# Side-chain substitutions in a minibinder against mouse Fas apoptotic inhibitory molecule 1

The target was Fas apoptotic inhibitory molecule 1 from Mus musculus.

Target sequence: TDLVAVWDVALSDGVHKIEFEHGTTSGKRVVYVDGKEEIRREWMFKLVGKETFFVGAAKTKATINIDAISGFAYEYTLEIDGKSLKKYMENRSKTTSTWVLRLDGEDLRVVLEKDTMDVWCNGQKMETAGEFVDDGTETHFSVGNHGCYIKAVSSGKRKEGIIHTLIVDNREIPELTQ

Starting minibinder: EIELEAEIEGNSVVETIVSADGTSVTITLYREDGDGNLTEVDRIVIPVAQLDDEETVYMEKDNGEIIPIPFRLTKARRQ

In silico complex, binder last:
């Protein structure tokens, strides 16, 4: 195969695999997202350039850059929402919280986007209700018949900021650490 | 002998050259200026064994749009 790059991108709806094929004679470009072919150009005049496509349930914009390092060597980089993958993922580690738990015999991945308070469960954006409480806020949602909320409380420490805690059926769920 | 005819837009000129041993075709895209001068823009080499009667080669326009350029394999008619 002409596979030249593979990236894993953690988005709120899940981790996505992006595979890129590039033919350095034909200019061939093939993009797979989670095993599904999104772009196929068997012949391309230019051997360098950009390919833009969408990833995941939120249709997050991704761009693969093809640059020449020398006359015969190429560099392949991925941008997400206009940022390098590294910068995008670093920002997400600061702006999201992720929990993983077993519920009703299935794995549940819960992601909080701290800037919007959007909550994602296994790829679905949840309908939430916000509530002010004495020591912070609670963001309530349901998974099946289970009552869930994320409590946001100031830590009182400048370095630690706001602490987000997921509660499912009155049990505190430990946050997934990177 | 194999000649490729290309349908292409604008002030572009396409040249097709079959290699001496007949195993590859070089397609060169030129831009023609107002004085008739040609500047090479892009080049692609295609093995003849991989050519179908019709092929699509993709081009990136100046605005970043990628468009299909159809090519039709045409046998030499001067025989």
């Amino acid at each position: 195969t002409d596979l030249v790059a593979v990236w894993d991108v953690a988005l709120s709806d899940g981790v996505h695999k992006i595979e890129f094929e590039h033919g350095t004679t034909s200019g061939k470009r093939v993009v797979y997202v989670d095993g599904k072919e999104e772009i196929r150009r068997e012949w391309m005049f230019k051997l360098v350039g950009k390919e833009t496509f969408f990833v995941g349930a939120a249709k997050t914009k991704a761009t693969i850059n093809i640059d020449a390092i020398s006359g015969f060597a190429y560099e392949y980089t991925l941008e997400i929402d206009g940022k390098s993958l590294k910068k995008y993922m670093e920002n997400r580690s600061k702006t999201t919280s992720t929990w993983v738990l077993r519920l009703d015999g299935e794995d549940l991945r819960v992601v909080l986007e701290k800037d919007t308070m959007d909550v994602w469960c296994n790829g679905q954006k949840m309908e939430t209700a916000g509530e002010f409480v004495d020591d912070g806020t609670e963001t309530h949602f349901s998974v099946g018949n289970h009552g869930c909320y994320i409590k946001a409380v100031s830590s009182g420490k400048r370095k630690e900021g706001i602490i987000h805690t997921l509660i499912v059926d009155n049990r505190e769920i430990p946050e997934l650490t990177q | 002998e194999i000649e490729l005819e290309a349908e292409i837009e604008g002030n572009s000129v396409v040249e097709t050259i079959v290699s001496a041993d007949g195993t590859s075709v070089t397609i060169t895209l030129y831009r023609e200026d107002g004085d008739g001068n040609l500047t090479e823009v892009d080049r692609i080499v295609i093995p003849v064994a991989q050519l179908d009667d019709e092929e699509t080669v993709y081009m990136e326009k100046d605005n970043g749009e990628i468009i299909p350029i159809p090519f039709r394999l045409t046998k030499a008619r001067r025989q």

Nothing was measured in a lab: every structure and outcome here was a computer prediction.

## Design 1: positions 42 and 50

The starting binder, the first template, received D to I at position 42 and Q to M at position 50. Its D42, in strand 4, had rested on target F45, and its loop residue Q50 on target W43. Predicted affinity decreased sharply, and the binder could not be placed reliably. Either polar side chain may have been needed, since both were replaced at once.

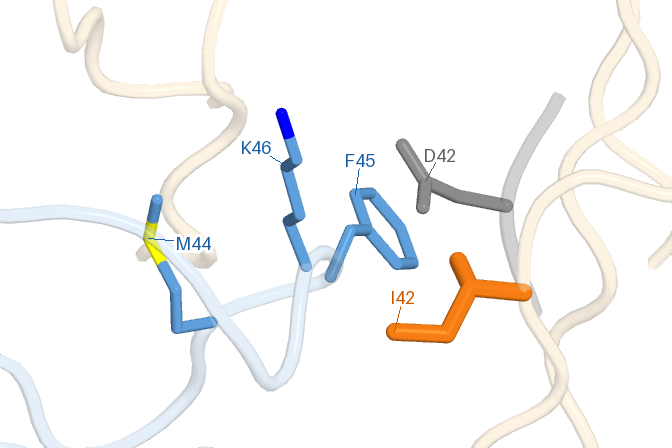
D to I at position 42 near target M44, F45 and K46, with the old side chain gray, the new one orange and target residues blue. These views use one predicted model apiece and draw its polar contacts as dashes; the text counts only contacts that most of the models share.

## Design 2: position 60

E to N at position 60 altered a strand 5 residue that had only grazed target M44, K46 and G49. The design underperformed badly in silico, with no dependable binding mode. Asparagine is shorter than glutamate and uncharged, but such light contacts did not explain so large a loss.

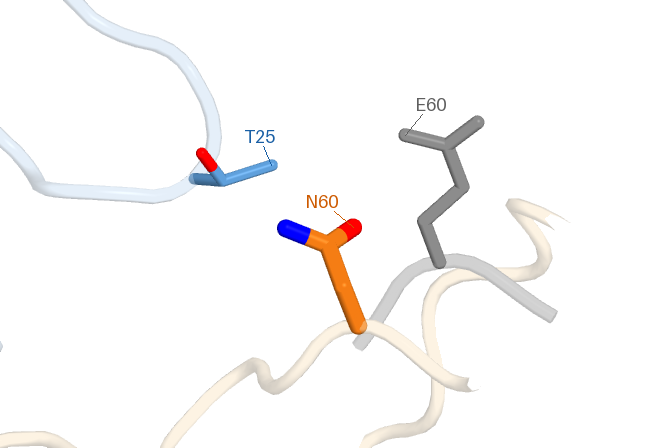
E to N at position 60 near target T25, with the template superimposed.

## Design 3: positions 50 and 60

Q to F at position 50 came with E to Y at position 60. Binder Q50 had leaned on target W43, while E60 had skimmed target M44, K46 and G49. The modelled interface deteriorated severely and the docking became uncertain. One or both rings may have been too bulky for these sites.

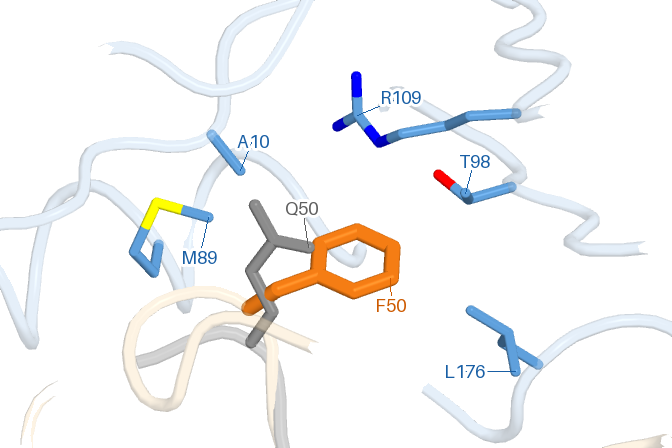
Q to F at position 50 near target A10, M89, T98, R109 and L176, with the template superimposed.

## Design 4: position 43

R to S at position 43 shortened a strand 4 residue that had made marginal contact with target F45. This design was predicted to bind far better and became the template. Serine touched F45 just as lightly, so direct contacts did not account for the gain. Removing a long, positive side chain may have helped near a target surface rich in lysine and arginine.

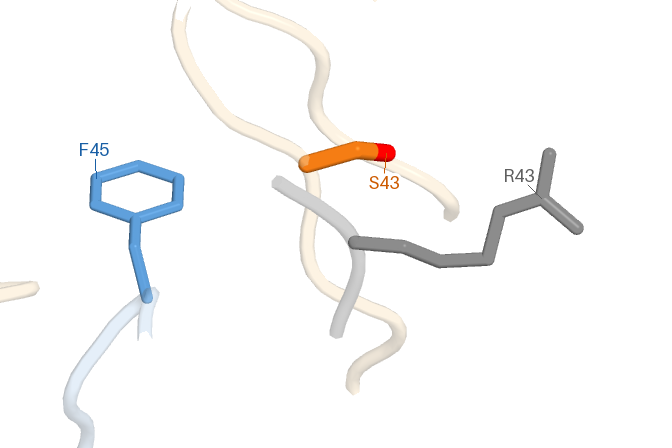
R to S at position 43 beside target F45.

## Design 5: position 57

V to K at position 57 replaced a strand 5 valine seated against target W43, M44 and F45. Predicted affinity decreased steeply, and no credible complex emerged. Lysine probably brought a charge into a hydrophobic patch, where shedding its surrounding water would be costly.

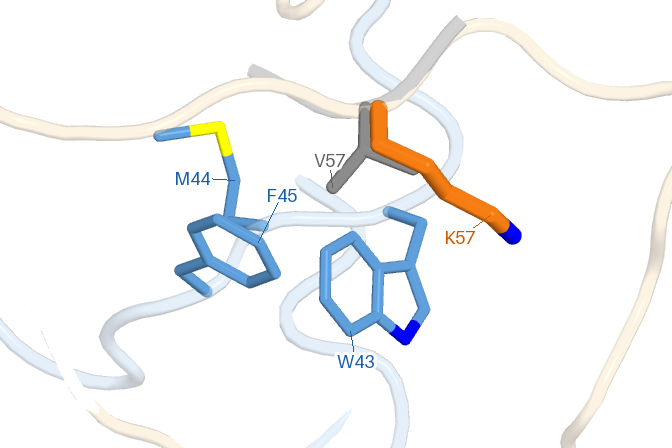
V to K at position 57 with target W43, M44 and F45.

## Design 6: positions 44 and 57

I to R at position 44 was paired with V to F at position 57. Both original residues, in binder strands 4 and 5, had lain against target W43 and F45. The pair was predicted to bind far worse, leaving the binder's position unresolved. A buried charge, crowding by the new ring, or both could have been responsible.

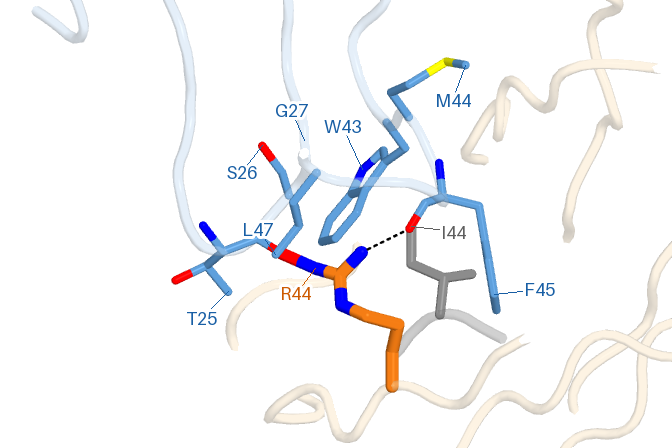
I to R at position 44, with target residues including S26, W43, M44 and F45.

## Design 7: position 42

D to Y at position 42 replaced an aspartate that, in this template, touched target F45 and K46. The modelled interface deteriorated greatly. Tyrosine kept both contacts, binder I27 reached target F45 and binder I44 reached target S26, but binder M59 lost F45. A small acidic residue may have suited the neighboring target K46 better, which would also fit design 1.

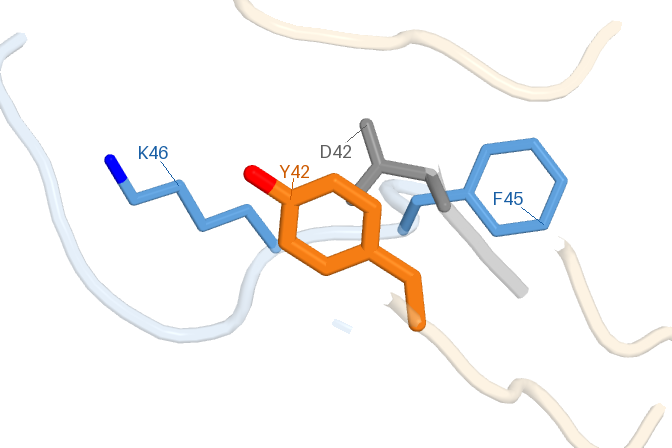
D to Y at position 42 beside target F45 and K46.

## Design 8: positions 46 and 59

This design combined I to D at position 46 with M to L at position 59. Binder I46, in strand 4, had contacted target W43, and binder M59, in strand 5, target F45. It underperformed the template by a wide margin in silico and had no trustworthy placement. A carboxylate against the tryptophan ring was a plausible cause, although the leucine could have contributed.

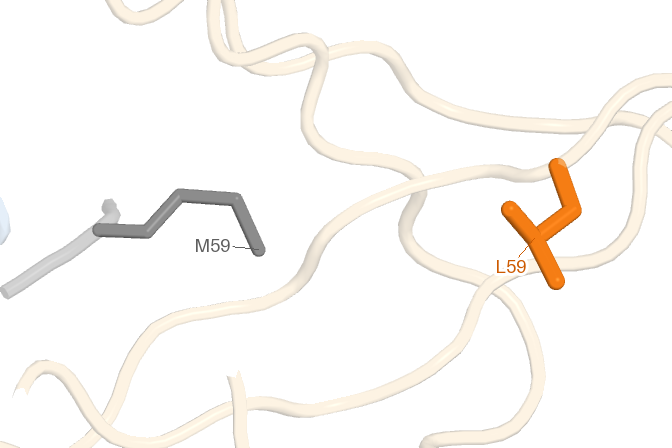
M to L at position 59, with the template superimposed and no target residue near enough to draw.

## Design 9: position 58

Y to D at position 58 changed a strand 5 residue whose side chain had rested on target R41 and whose backbone had hydrogen-bonded to the backbone of target W43 and F45. Predicted affinity decreased drastically, with no well-defined complex. Aspartate is a poor strand former, so it may have disturbed the backbone pairing as well as removing the ring.

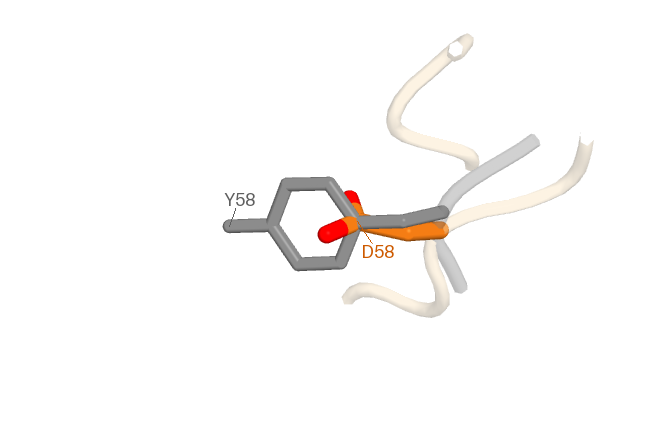
Y to D at position 58, overlaid with the template, with no target residue in drawing range.

## Design 10: positions 43 and 46

S to V at position 43 accompanied I to W at position 46. Binder S43 had brushed target F45, and binder I46 had sat against target W43. The design was predicted to bind much worse, and its orientation was uncertain. Tryptophan may have been too large here, but its effect could not be separated from the valine's.

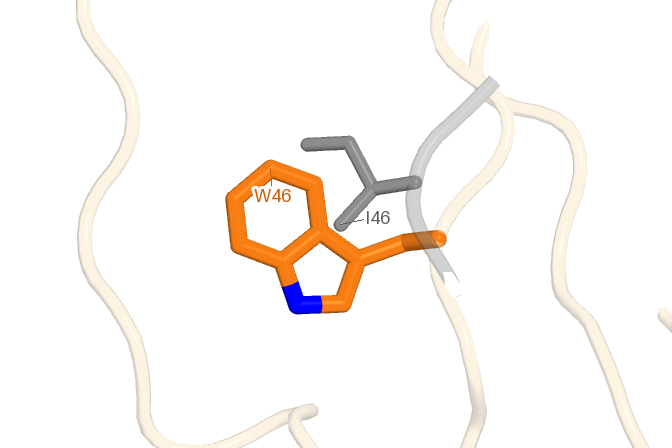
I to W at position 46, with the template superimposed and no target residue close enough to show.

## Design 11: positions 46 and 59

I to F at position 46 and M to F at position 59 replaced residues that had touched target W43 and F45, respectively. The modelled interface deteriorated sharply. Yet both rings kept those partners, binder I27 gained target F45, binder L51 gained target W43, and binder E60 formed a salt bridge with target R29. The contacts did not explain the loss, though every design that replaced I46 had fared poorly.

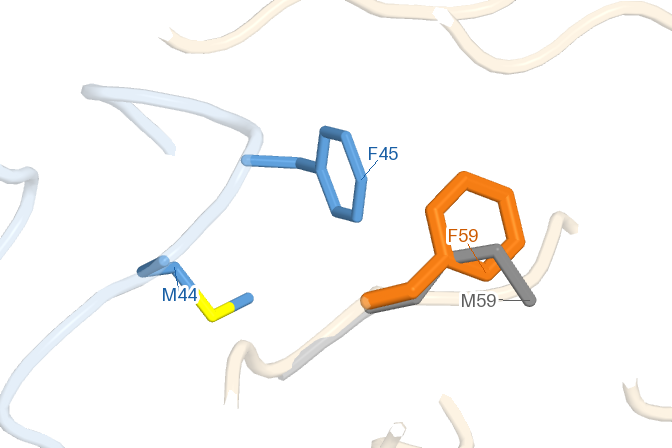
M to F at position 59 beside target M44 and F45.

## Design 12: positions 57 and 60

V to E at position 57 was joined by E to F at position 60. Binder V57 had nestled against target W43, M44 and F45, while E60 had lightly touched target R29, M44, V48, G49 and K50. A large decrease in predicted affinity followed, without a reliable docking. As in design 5, a charge at position 57 was a likely culprit, though the loss of E60 may also have mattered.

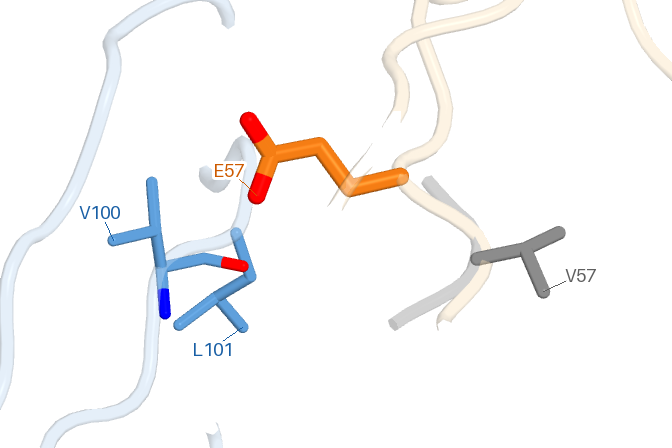
V to E at position 57 near target V100 and L101, with the template superimposed.

## Design 13: positions 59 and 78

M to Y at position 59 came with R to N at position 78. Binder M59 had rested on target F45, whereas R78, in a binder loop, had no consistent partner. The design slightly outperformed the template in silico, and both substitutions were carried forward.

Y59 stayed on target F45, now joined by binder I27, and N78 made no lasting contact. Binder E60 gained a salt bridge to target R29 and contact with target G49. Meanwhile, binder I44 and P47 lost target W43, and binder V57 lost target M44. The small gain may have reflected this trade, and neither substitution could be credited alone.

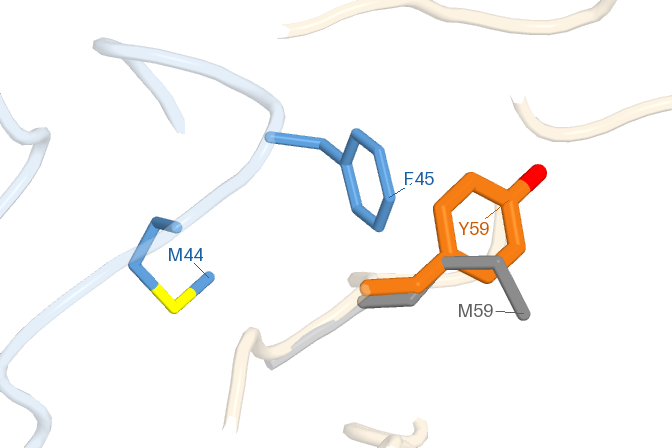
M to Y at position 59 beside target M44 and F45.

## Design 14: position 55

E to F at position 55 replaced a strand 5 glutamate that had hydrogen-bonded to target W43. The modelled interface improved, making this the new template. F55 only grazed W43, but binder I44 regained its contact with that residue. The benefit may have been indirect, with a less polar neighborhood letting the tryptophan settle against the binder.

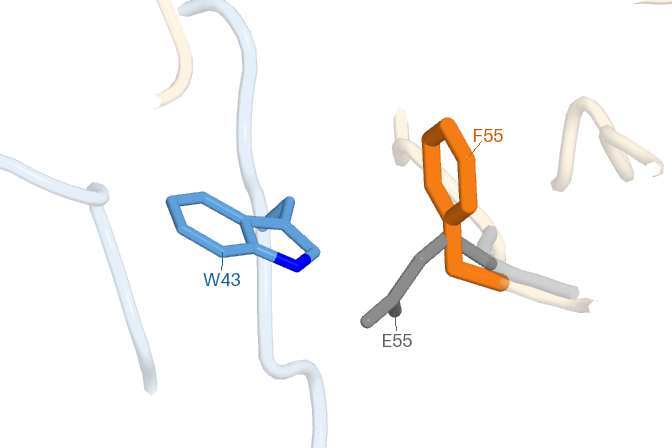
E to F at position 55 beside target W43.

## Design 15: position 2

I to V at position 2 trimmed a binder loop residue with no regular target contact. Predicted affinity was essentially unchanged, and the template was kept. Valine likewise found no steady partner, and although binder I44 lost target W43, the substitution was probably too mild and peripheral to matter.

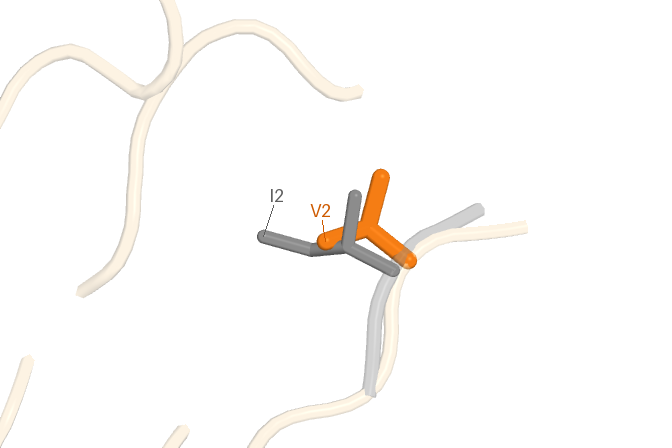
I to V at position 2, with no target residue near enough to draw.

## Design 16: position 57

V to R at position 57 replaced the valine lying on target W43 and F45. The design was predicted to bind far worse and found no convincing placement. Together with the lysine and glutamate variants, this suggested that the aromatic patch disfavored a charged side chain here.

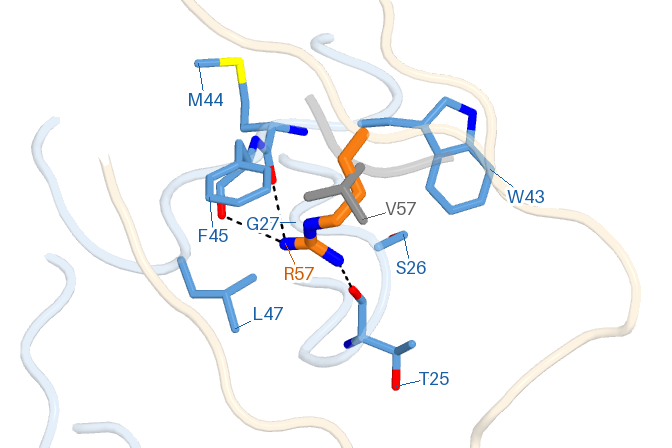
V to R at position 57, with the template superimposed and target residues including S26, W43, M44 and F45.

## Design 17: position 60

E to Q at position 60 neutralized a residue that had formed a salt bridge with target R29, touched target G49 and hydrogen-bonded to the backbone of target K50. The design performed about the same in silico, so the template stayed. Glutamine hydrogen-bonded to R29, kept the backbone bond and also lay against K50. Reach and hydrogen bonding may have mattered more than charge, consistent with the loss seen for the shorter asparagine, albeit on an earlier template.

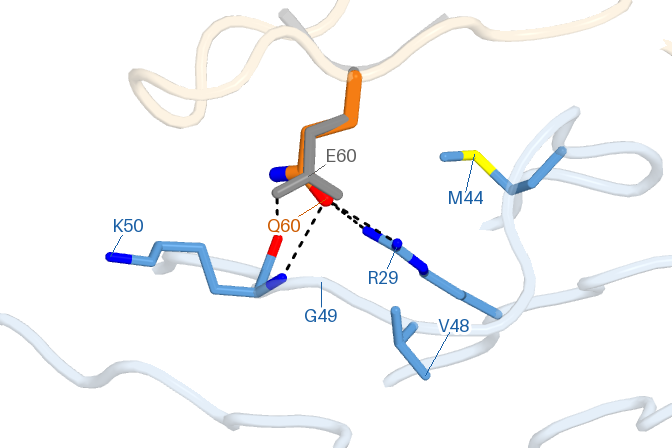
E to Q at position 60 with target R29, M44, V48, G49 and K50.

## The best design and what the predictions favored

Design 14 was the best overall, carrying R to S at position 43, E to F at position 55, M to Y at position 59 and R to N at position 78. It was predicted to bind far better than the start, with moderate confidence in the modelled interface.

Its sequence: EIELEAEIEGNSVVETIVSADGTSVTITLYREDGDGNLTEVDSIVIPVAQLDDEFTVYYEKDNGEIIPIPFRLTKARNQ

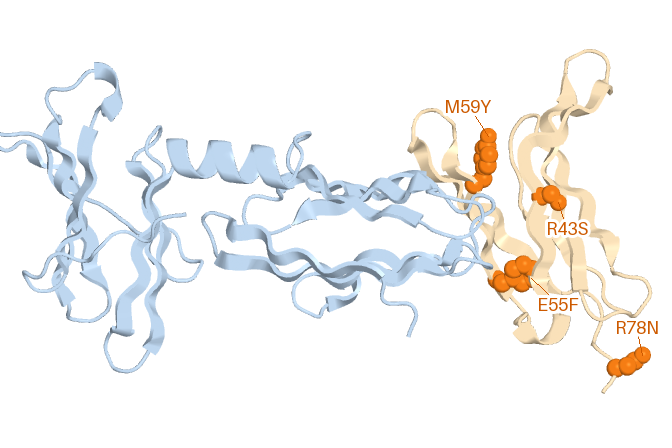
The whole final complex, with the target pale blue, the binder pale orange and side chains that differ from the start as orange spheres.

The predictions favored a largely hydrophobic sheet face around target W43 and F45. Binder I44 and V57 touched both rings, I46 and Q50 covered W43, and I27, L29 and Y59 lined F45. Branched aliphatic side chains appeared best at positions 44, 46 and 57, although only 57 was varied alone. Binder Y58 paired its backbone with the target and rested on target R41 and M44, suggesting a preference for a strand-forming aromatic, with binder I66 also on R41.

Around that core, the predictions favored aspartate at binder position 42 beside target K46, which also formed a salt bridge with binder D62, and glutamate or glutamine at 60, reaching target R29 and K50. Serine was preferred to arginine at binder position 43, and phenylalanine to glutamate at 55, despite their faint contacts.

The substitutions to avoid, by these predictions, were a charge at 57, aspartate at 58, tyrosine at 42 and asparagine at 60. Paired substitutions also cast doubt on charges at 44 and 46, large rings at 46 and 60, and hydrophobic replacements at 50. Extra contacts alone did not ensure higher predicted affinity.